The target is a tetratricopeptide repeat protein from the Bacteroidota/Chlorobiota group.

Target sequence: MSADRLSQLESFYEDDPEDPFTRFALAQEHLKNDDVDEALSFFEELVETDPDYVGTYYHLGKLYERLGRTEEAITTYEQGIEVAREQKDQKNLSELQDAKLKAEGVGFE

Starting minibinder sequence: SLENATPEQLVKIKELEAEYAQMHAENEEKYKASLAEAYAKGGPDLKREVNAIEDYYEIEFTIYKKLFARELRAILQ

A model of the two together, with the target as the first chain:
Amino acid sequence: MSADRLSQLESFYEDDPEDPFTRFALAQEHLKNDDVDEALSFFEELVETDPDYVGTYYHLGKLYERLGRTEEAITTYEQGIEVAREQKDQKNLSELQDAKLKAEGVGFE
Amino acid sequence: SLENATPEQLVKIKELEAEYAQMHAENEEKYKASLAEAYAKGGPDLKREVNAIEDYYEIEFTIYKKLFARELRAILQ
Repeated sequence: MSADRLSQLESFYEDDPEDPFTRFALAQEHLKNDDVDEALSFFEELVETDPDYVGTYYHLGKLYERLGRTEEAITTYEQGIEVAREQKDQKNLSELQDAKLKAEGVGFE
Repeated sequence: SLENATPEQLVKIKELEAEYAQMHAENEEKYKASLAEAYAKGGPDLKREVNAIEDYYEIEFTIYKKLFARELRAILQ
């Protein structure tokens, strides 16, 4: 499964715990292993410590939706949209805008 | 630093670069194949599937870059 990748990422984390990529990849790997609490912890830490790491917002928002926390998901997507717009990152901007719209549609029931 | 590398270190660096270039090229072929399969399938989820493939391989390529950097530092010590 993902045991080898998790070990590699933990090794990178030991070498450079401040690297936002490593925390992001650890969050994703934990999510693959259904370690939801660990994944959430890494994503929320990323928003606090590295708010300009645009990759966080789509995945954290999707995790919030999975947990039934739709308002938090929408807020997360909105924050990511502002970061992606400032960075002129059209791919992330489009992905986040689509995710926000879909989450808002579910929330109109 | 790279400017101060001995001839022996430079040989090892060239070998490392060749190794990682091959690994990167192999992963790039897998990435292209995954995209081609998604586009051939099509359907209403195509955009979502393409984004997931792109996200997965972005992590893969970044891991290779970090592994290369770690091994490079080990050669230069």

None of these binders has been made or tested, so every structure and every effect on binding is computed rather than measured.

## Mutant 1: E54Q/K66W

We begin with E54Q/K66W, on the binder's second helix, which is predicted to bind far worse than the starting design. Originally, E54 forms a salt bridge with target K91, while K66 lies against target F12 and F21 and pairs with D19. The mutant cannot be placed reliably on the target. Removing both charges may be the cause, as may tryptophan's bulk. The starting design remains our baseline.

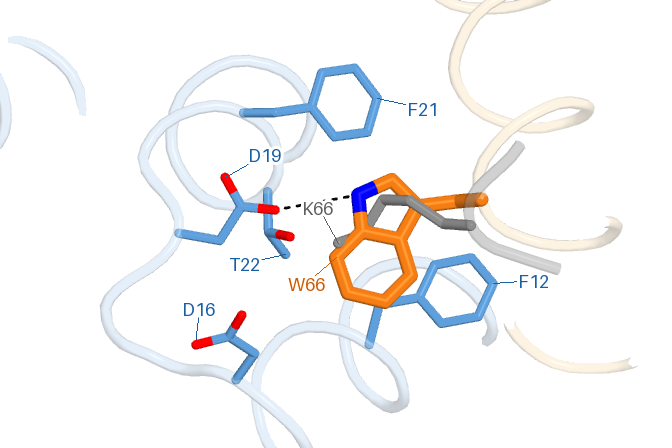
K66W is shown near target F12, D19 and F21, with the old side chain in gray, the new one in orange and target residues in blue. Each close-up shows one of several predicted models, with close polar atoms joined by dashes; only those that persist from model to model count as bonds in the text.

## Mutant 2: E60D

E60D, on the same helix, leaves predicted binding about the same. Glutamate forms a salt bridge with target R5, and so does aspartate, despite being one carbon shorter. The long, flexible arginine can probably accommodate either reach. We keep E60.

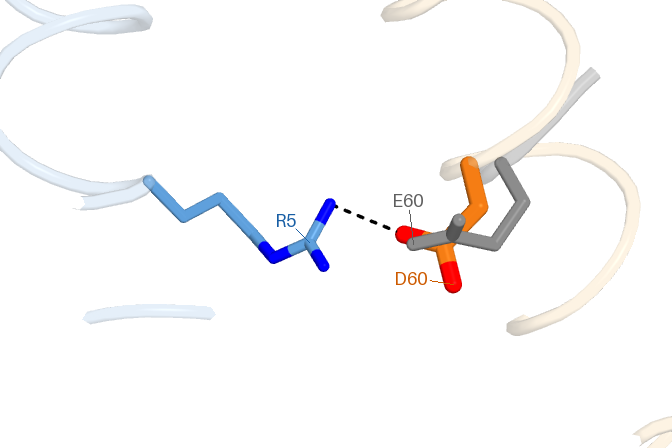
E60D is shown beside target R5.

## Mutant 3: R48W/K66V

R48W/K66V underperforms the baseline in silico. Tryptophan removes a positive charge near target K102 and rests against target Y58. Valine still touches target F12 but loses the lysine's contacts with F21 and D19. Although the binder also gains contacts with target R5, the losses at 66 may outweigh everything else. We cannot separate the two replacements, and neither is kept.

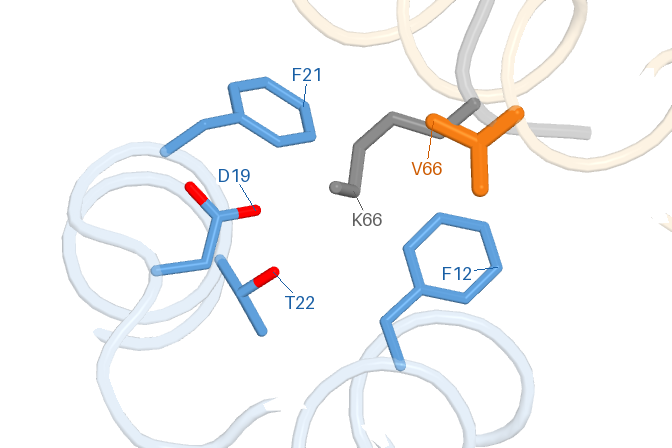
Here we see K66V with target F12, D19, F21 and T22.

## Mutant 4: D55R/K66N

D55R/K66N is expected to reduce affinity sharply. Binder D55 sits close to the like-charged target E95, so a positive residue might seem attractive there. Asparagine at 66, however, has neither lysine's charge for target D19 nor its long hydrocarbon stretch for the aromatic rings. With no dependable model of this complex, we cannot say which replacement does the damage. The baseline stands.

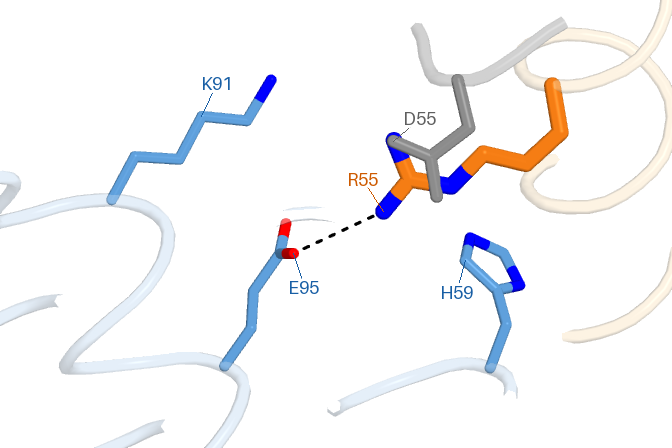
D55R appears alongside target H59, K91 and E95.

## Mutant 5: K47D

K47D performs much like the baseline in silico. This second-helix lysine makes a hydrogen bond to target S94 and a salt bridge with D98, whereas aspartate finds no lasting partner. Elsewhere, binder E60 settles against target R5, and binder D55 is no longer close to target E95. Either the lysine contributes little or these shifts compensate. We retain K47.

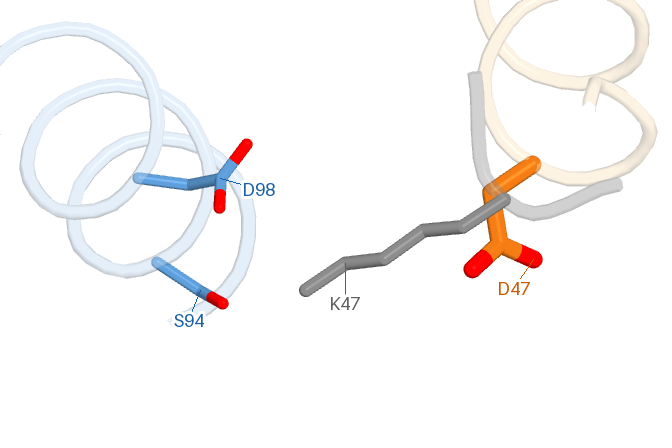
K47D is drawn with target S94 and D98.

## Mutant 6: D55E

D55E is predicted to improve binding. The aspartate sits near the negative charge of target E95; glutamate instead lies against target F24 and H59 and hydrogen-bonds to Q28 and H59. Binder I59 gives up its own contact with Q28. Since the charge is unchanged, the likely explanation is reach: one extra carbon carries the carboxylate to more suitable partners. This mutant becomes the baseline.

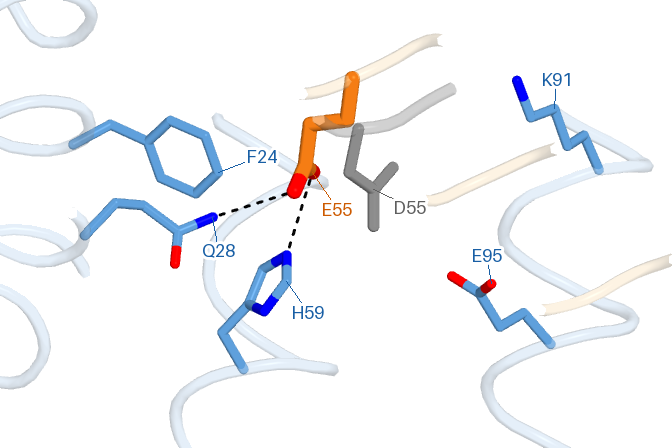
D55E is shown among target F24, Q28, H59, K91 and E95.

## Mutant 7: I59T/K66A

Against that new baseline, I59T/K66A is predicted to bind much worse. Binder I59, on the second helix, touches target F21 and F24, but the smaller, more polar threonine reaches only F21. Alanine at 66 keeps target F12 while losing F21 and the D19 salt bridge. Binder E55 also loses its hydrogen bond to target Q28. Both replacements plausibly leave the aromatic surface less well covered, and we take neither forward.

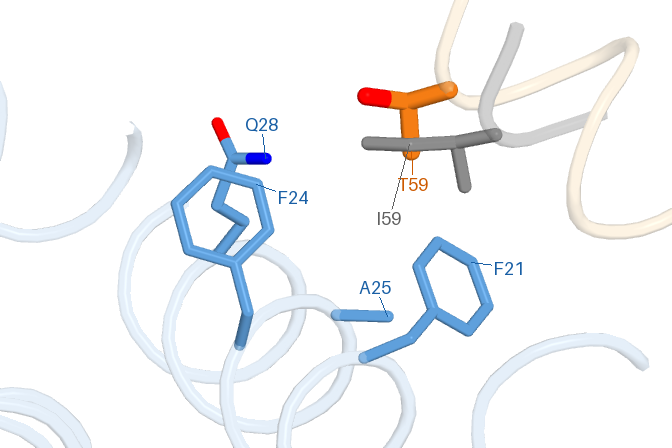
This view shows I59T with target F21, F24, A25 and Q28.

## Mutant 8: L67Y

L67Y is expected to have little effect on affinity. Leucine, further along the second helix, rests on target F12, while tyrosine only grazes F12 and Q8. Binder I59 picks up a contact with target R5. An aromatic ring seems to offer no advantage at 67, so leucine stays.

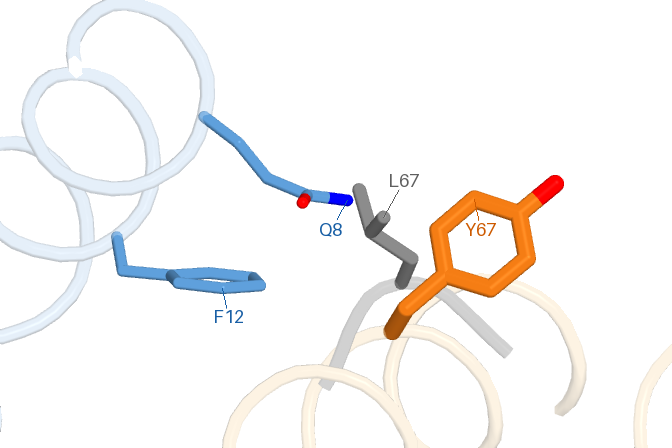
L67Y is pictured next to target Q8 and F12.

## Mutant 9: K47P

With K47P, predicted binding is essentially unchanged. In the current baseline, K47 hydrogen-bonds to target S94, and proline makes no persistent contact. Proline usually disturbs a helix, so its tolerance is notable. Together with K47D, it suggests that the interface depends little on this side chain. The baseline keeps its lysine.

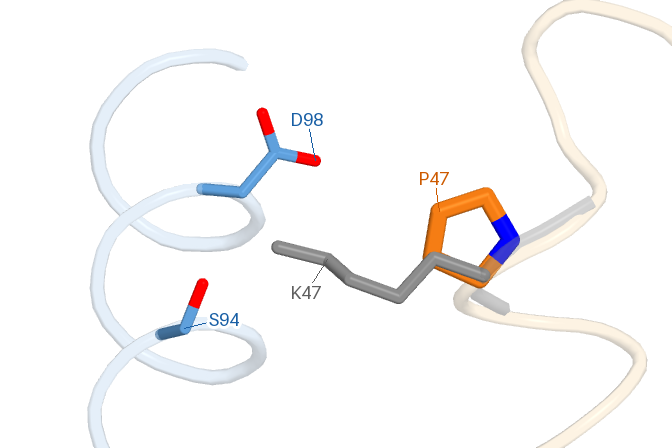
K47P is shown with target S94 and D98.

## Mutant 10: I59V/T62L

I59V/T62L is predicted to impair binding severely. Valine keeps target F21 and touches R5 and A25, but loses F24. Leucine at 62, one turn along, contacts target F21 just as threonine does. Meanwhile, binder I63 loses F21, and binder E55 loses its hydrogen bond to target Q28. Reshaping two side chains around the same ring may upset their neighbors' fit. Neither replacement is carried forward.

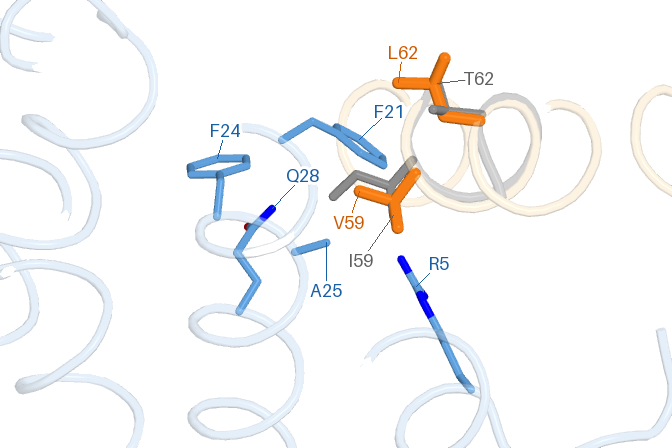
I59V/T62L appears with target R5, F21, F24, A25 and Q28.

## Mutant 11: R48K

R48K comes out about level with the baseline in silico. With E55 in place, binder R48 lies against target Y58 and E95, hydrogen-bonding to the first and forming a salt bridge with the second. Lysine merely brushes Y58, but binder Y56 and I59 gain contacts with target R5. Those gains may offset the loss, or the arginine may matter less than it appears to. We keep R48.

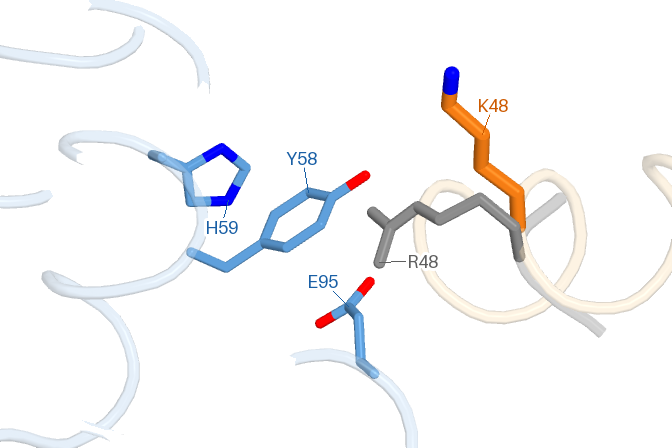
Here R48K is seen near target Y58, H59 and E95.

## Mutant 12: R48N/I59L

R48N/I59L is expected to reduce affinity. Asparagine gives up the arginine's contacts with target Y58 and E95. Leucine retains target F21 and F24 and adds A25 and Q28, while binder E55 no longer rests against F24. Leucine may crowd E55, or the loss at 48 may be responsible. Either way, the baseline does not change.

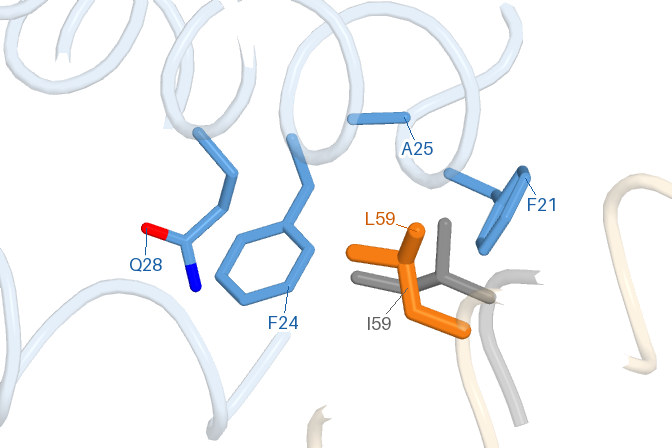
I59L is drawn among target F21, F24, A25 and Q28.

## Mutant 13: L67V

L67V is predicted to bind about as well as the baseline. Valine is smaller than leucine but preserves the contact with target F12. Since tyrosine is tolerated too, this position appears fairly indifferent to size. L67 remains.

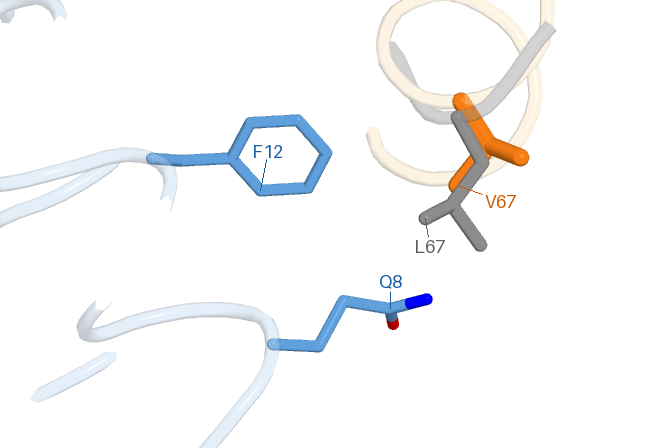
L67V is shown beside target Q8 and F12.

## Mutant 14: R70Q

R70Q, toward the end of the second helix, outperforms the baseline in silico. Arginine hydrogen-bonds to target S11, leans on F12 and forms a salt bridge with D15. Glutamine keeps all these partners, now meeting D15 through a hydrogen bond, and binder I63 gains contact with target F12. The shorter, neutral side chain may let the helix sit more snugly, which could be worth more than a salt bridge. R70Q joins D55E in the baseline.

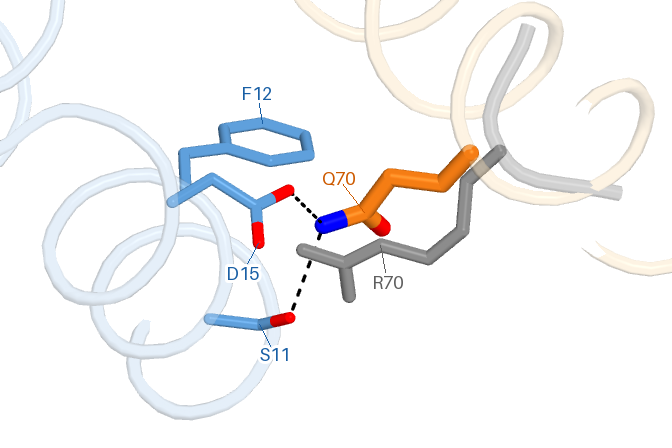
R70Q is pictured with target S11, F12 and D15.

## Mutant 15: E54T

E54T makes no appreciable difference to predicted binding. Glutamate's salt bridge with target K91 gives way to a marginal contact from threonine. That bridge seems dispensable here, which points toward K66W as the larger problem in the first mutant, though the background and the replacement at 54 both differ. We keep E54.

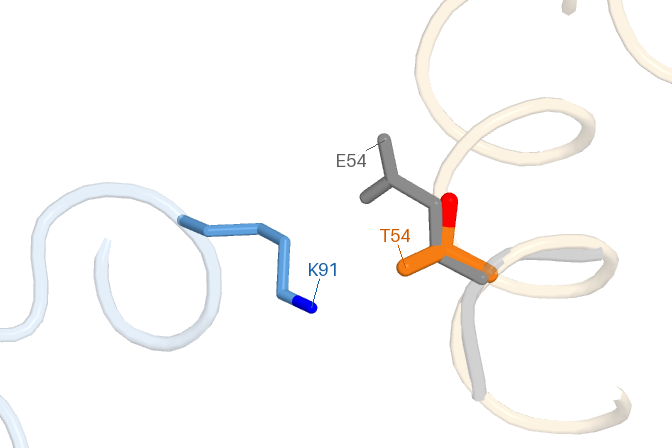
This close-up shows E54T and target K91.

## Mutant 16: E60Q/K66F

E60Q/K66F underperforms by a wide margin in silico. It removes the charges that pair binder E60 with target R5 and binder K66 with target D19, and no trustworthy bound arrangement emerges. Phenylalanine might seem a match for target F12 and F21, but lysine can lie along those rings and also offer a charge to D19. Losing that dual role is a plausible cause. Neither replacement is kept.

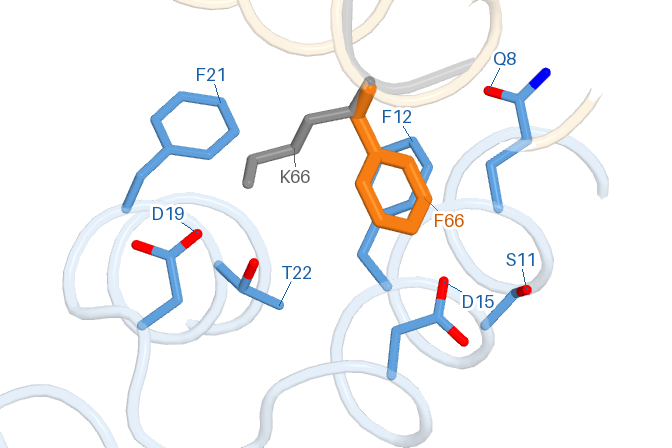
K66F is shown near target F12, D19 and F21, with the mutant laid onto the baseline's pose.

## Mutant 17: K41A

K41A is expected to leave affinity about where it is. This position lies on the binder's first helix, and neither lysine nor alanine makes sustained contact with the target, which fits the neutral result. The baseline stays as it is.

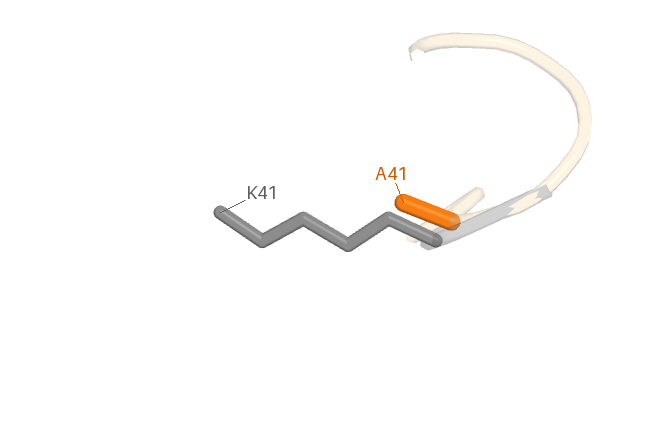
K41A is shown with no target residue near enough to draw.

## Mutant 18: Y56E/E60Q

Y56E/E60Q is expected to enhance affinity. Tyrosine at 56, on the second helix, has no stable partner on the target, whereas glutamate forms salt bridges with target R5 and K32. Glutamine at 60 holds on to R5 through a hydrogen bond in place of a salt bridge, and binder I59 loses contact with target F24. The new charge pairs plausibly drive the gain, but neither replacement is tried alone, so the credit belongs to the pair. Both enter the baseline.

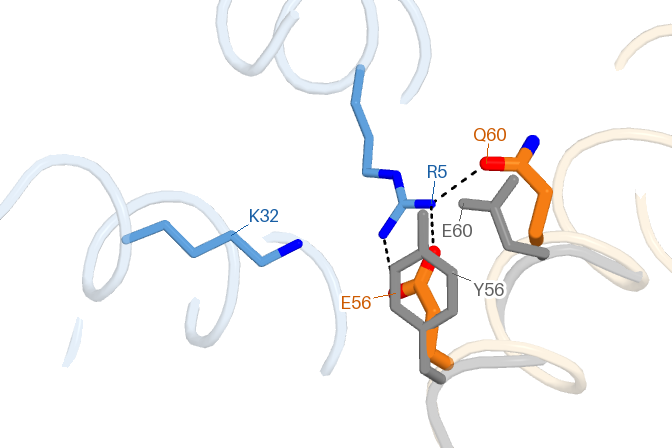
Y56E/E60Q is shown with target R5 and K32.

## What this target wants from a binder

The best design overall carries D55E/Y56E/E60Q/R70Q and is predicted to bind far better than the start, with a confidently modelled interface.

Final sequence: SLENATPEQLVKIKELEAEYAQMHAENEEKYKASLAEAYAKGGPDLKREVNAIEEEYEIQFTIYKKLFAQELRAILQ

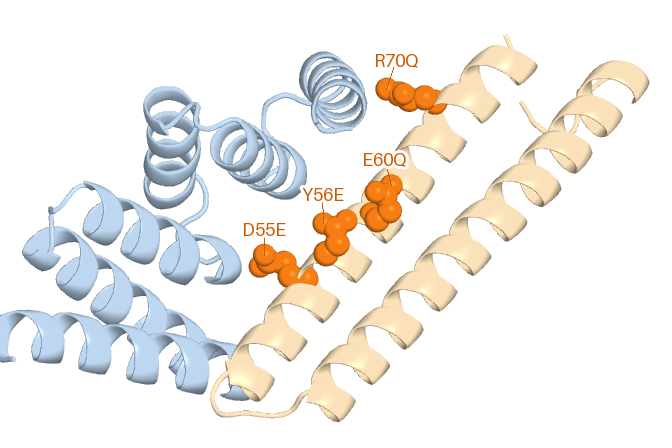
The whole final complex shows the target in pale blue and the binder in pale orange, with the side chains of D55E/Y56E/E60Q/R70Q as orange spheres.

The predictions favor a binder whose second helix covers target F12 and F21 using I59, T62, I63, K66 and L67. Lysine looks especially suitable at 66, where it combines nonpolar contact with a salt bridge to target D19. Every mutant that changes 59, 62 or 66 is predicted to bind worse, so replacements there appear best avoided, although each was tried only alongside another change.

Around that center, the predictions favor polar side chains with suitable reach: glutamate at 55 for target Q28 and H59, glutamate at 56 for target R5 and K32 together with glutamine at 60 for R5, and glutamine at 70 for target S11 and D15. Aspartate at 55 and arginine at 70 are less favorable. The single replacements tried at binder positions 41, 47, 48, 54 and 67 make little predicted difference, so those sites appear to offer the most freedom.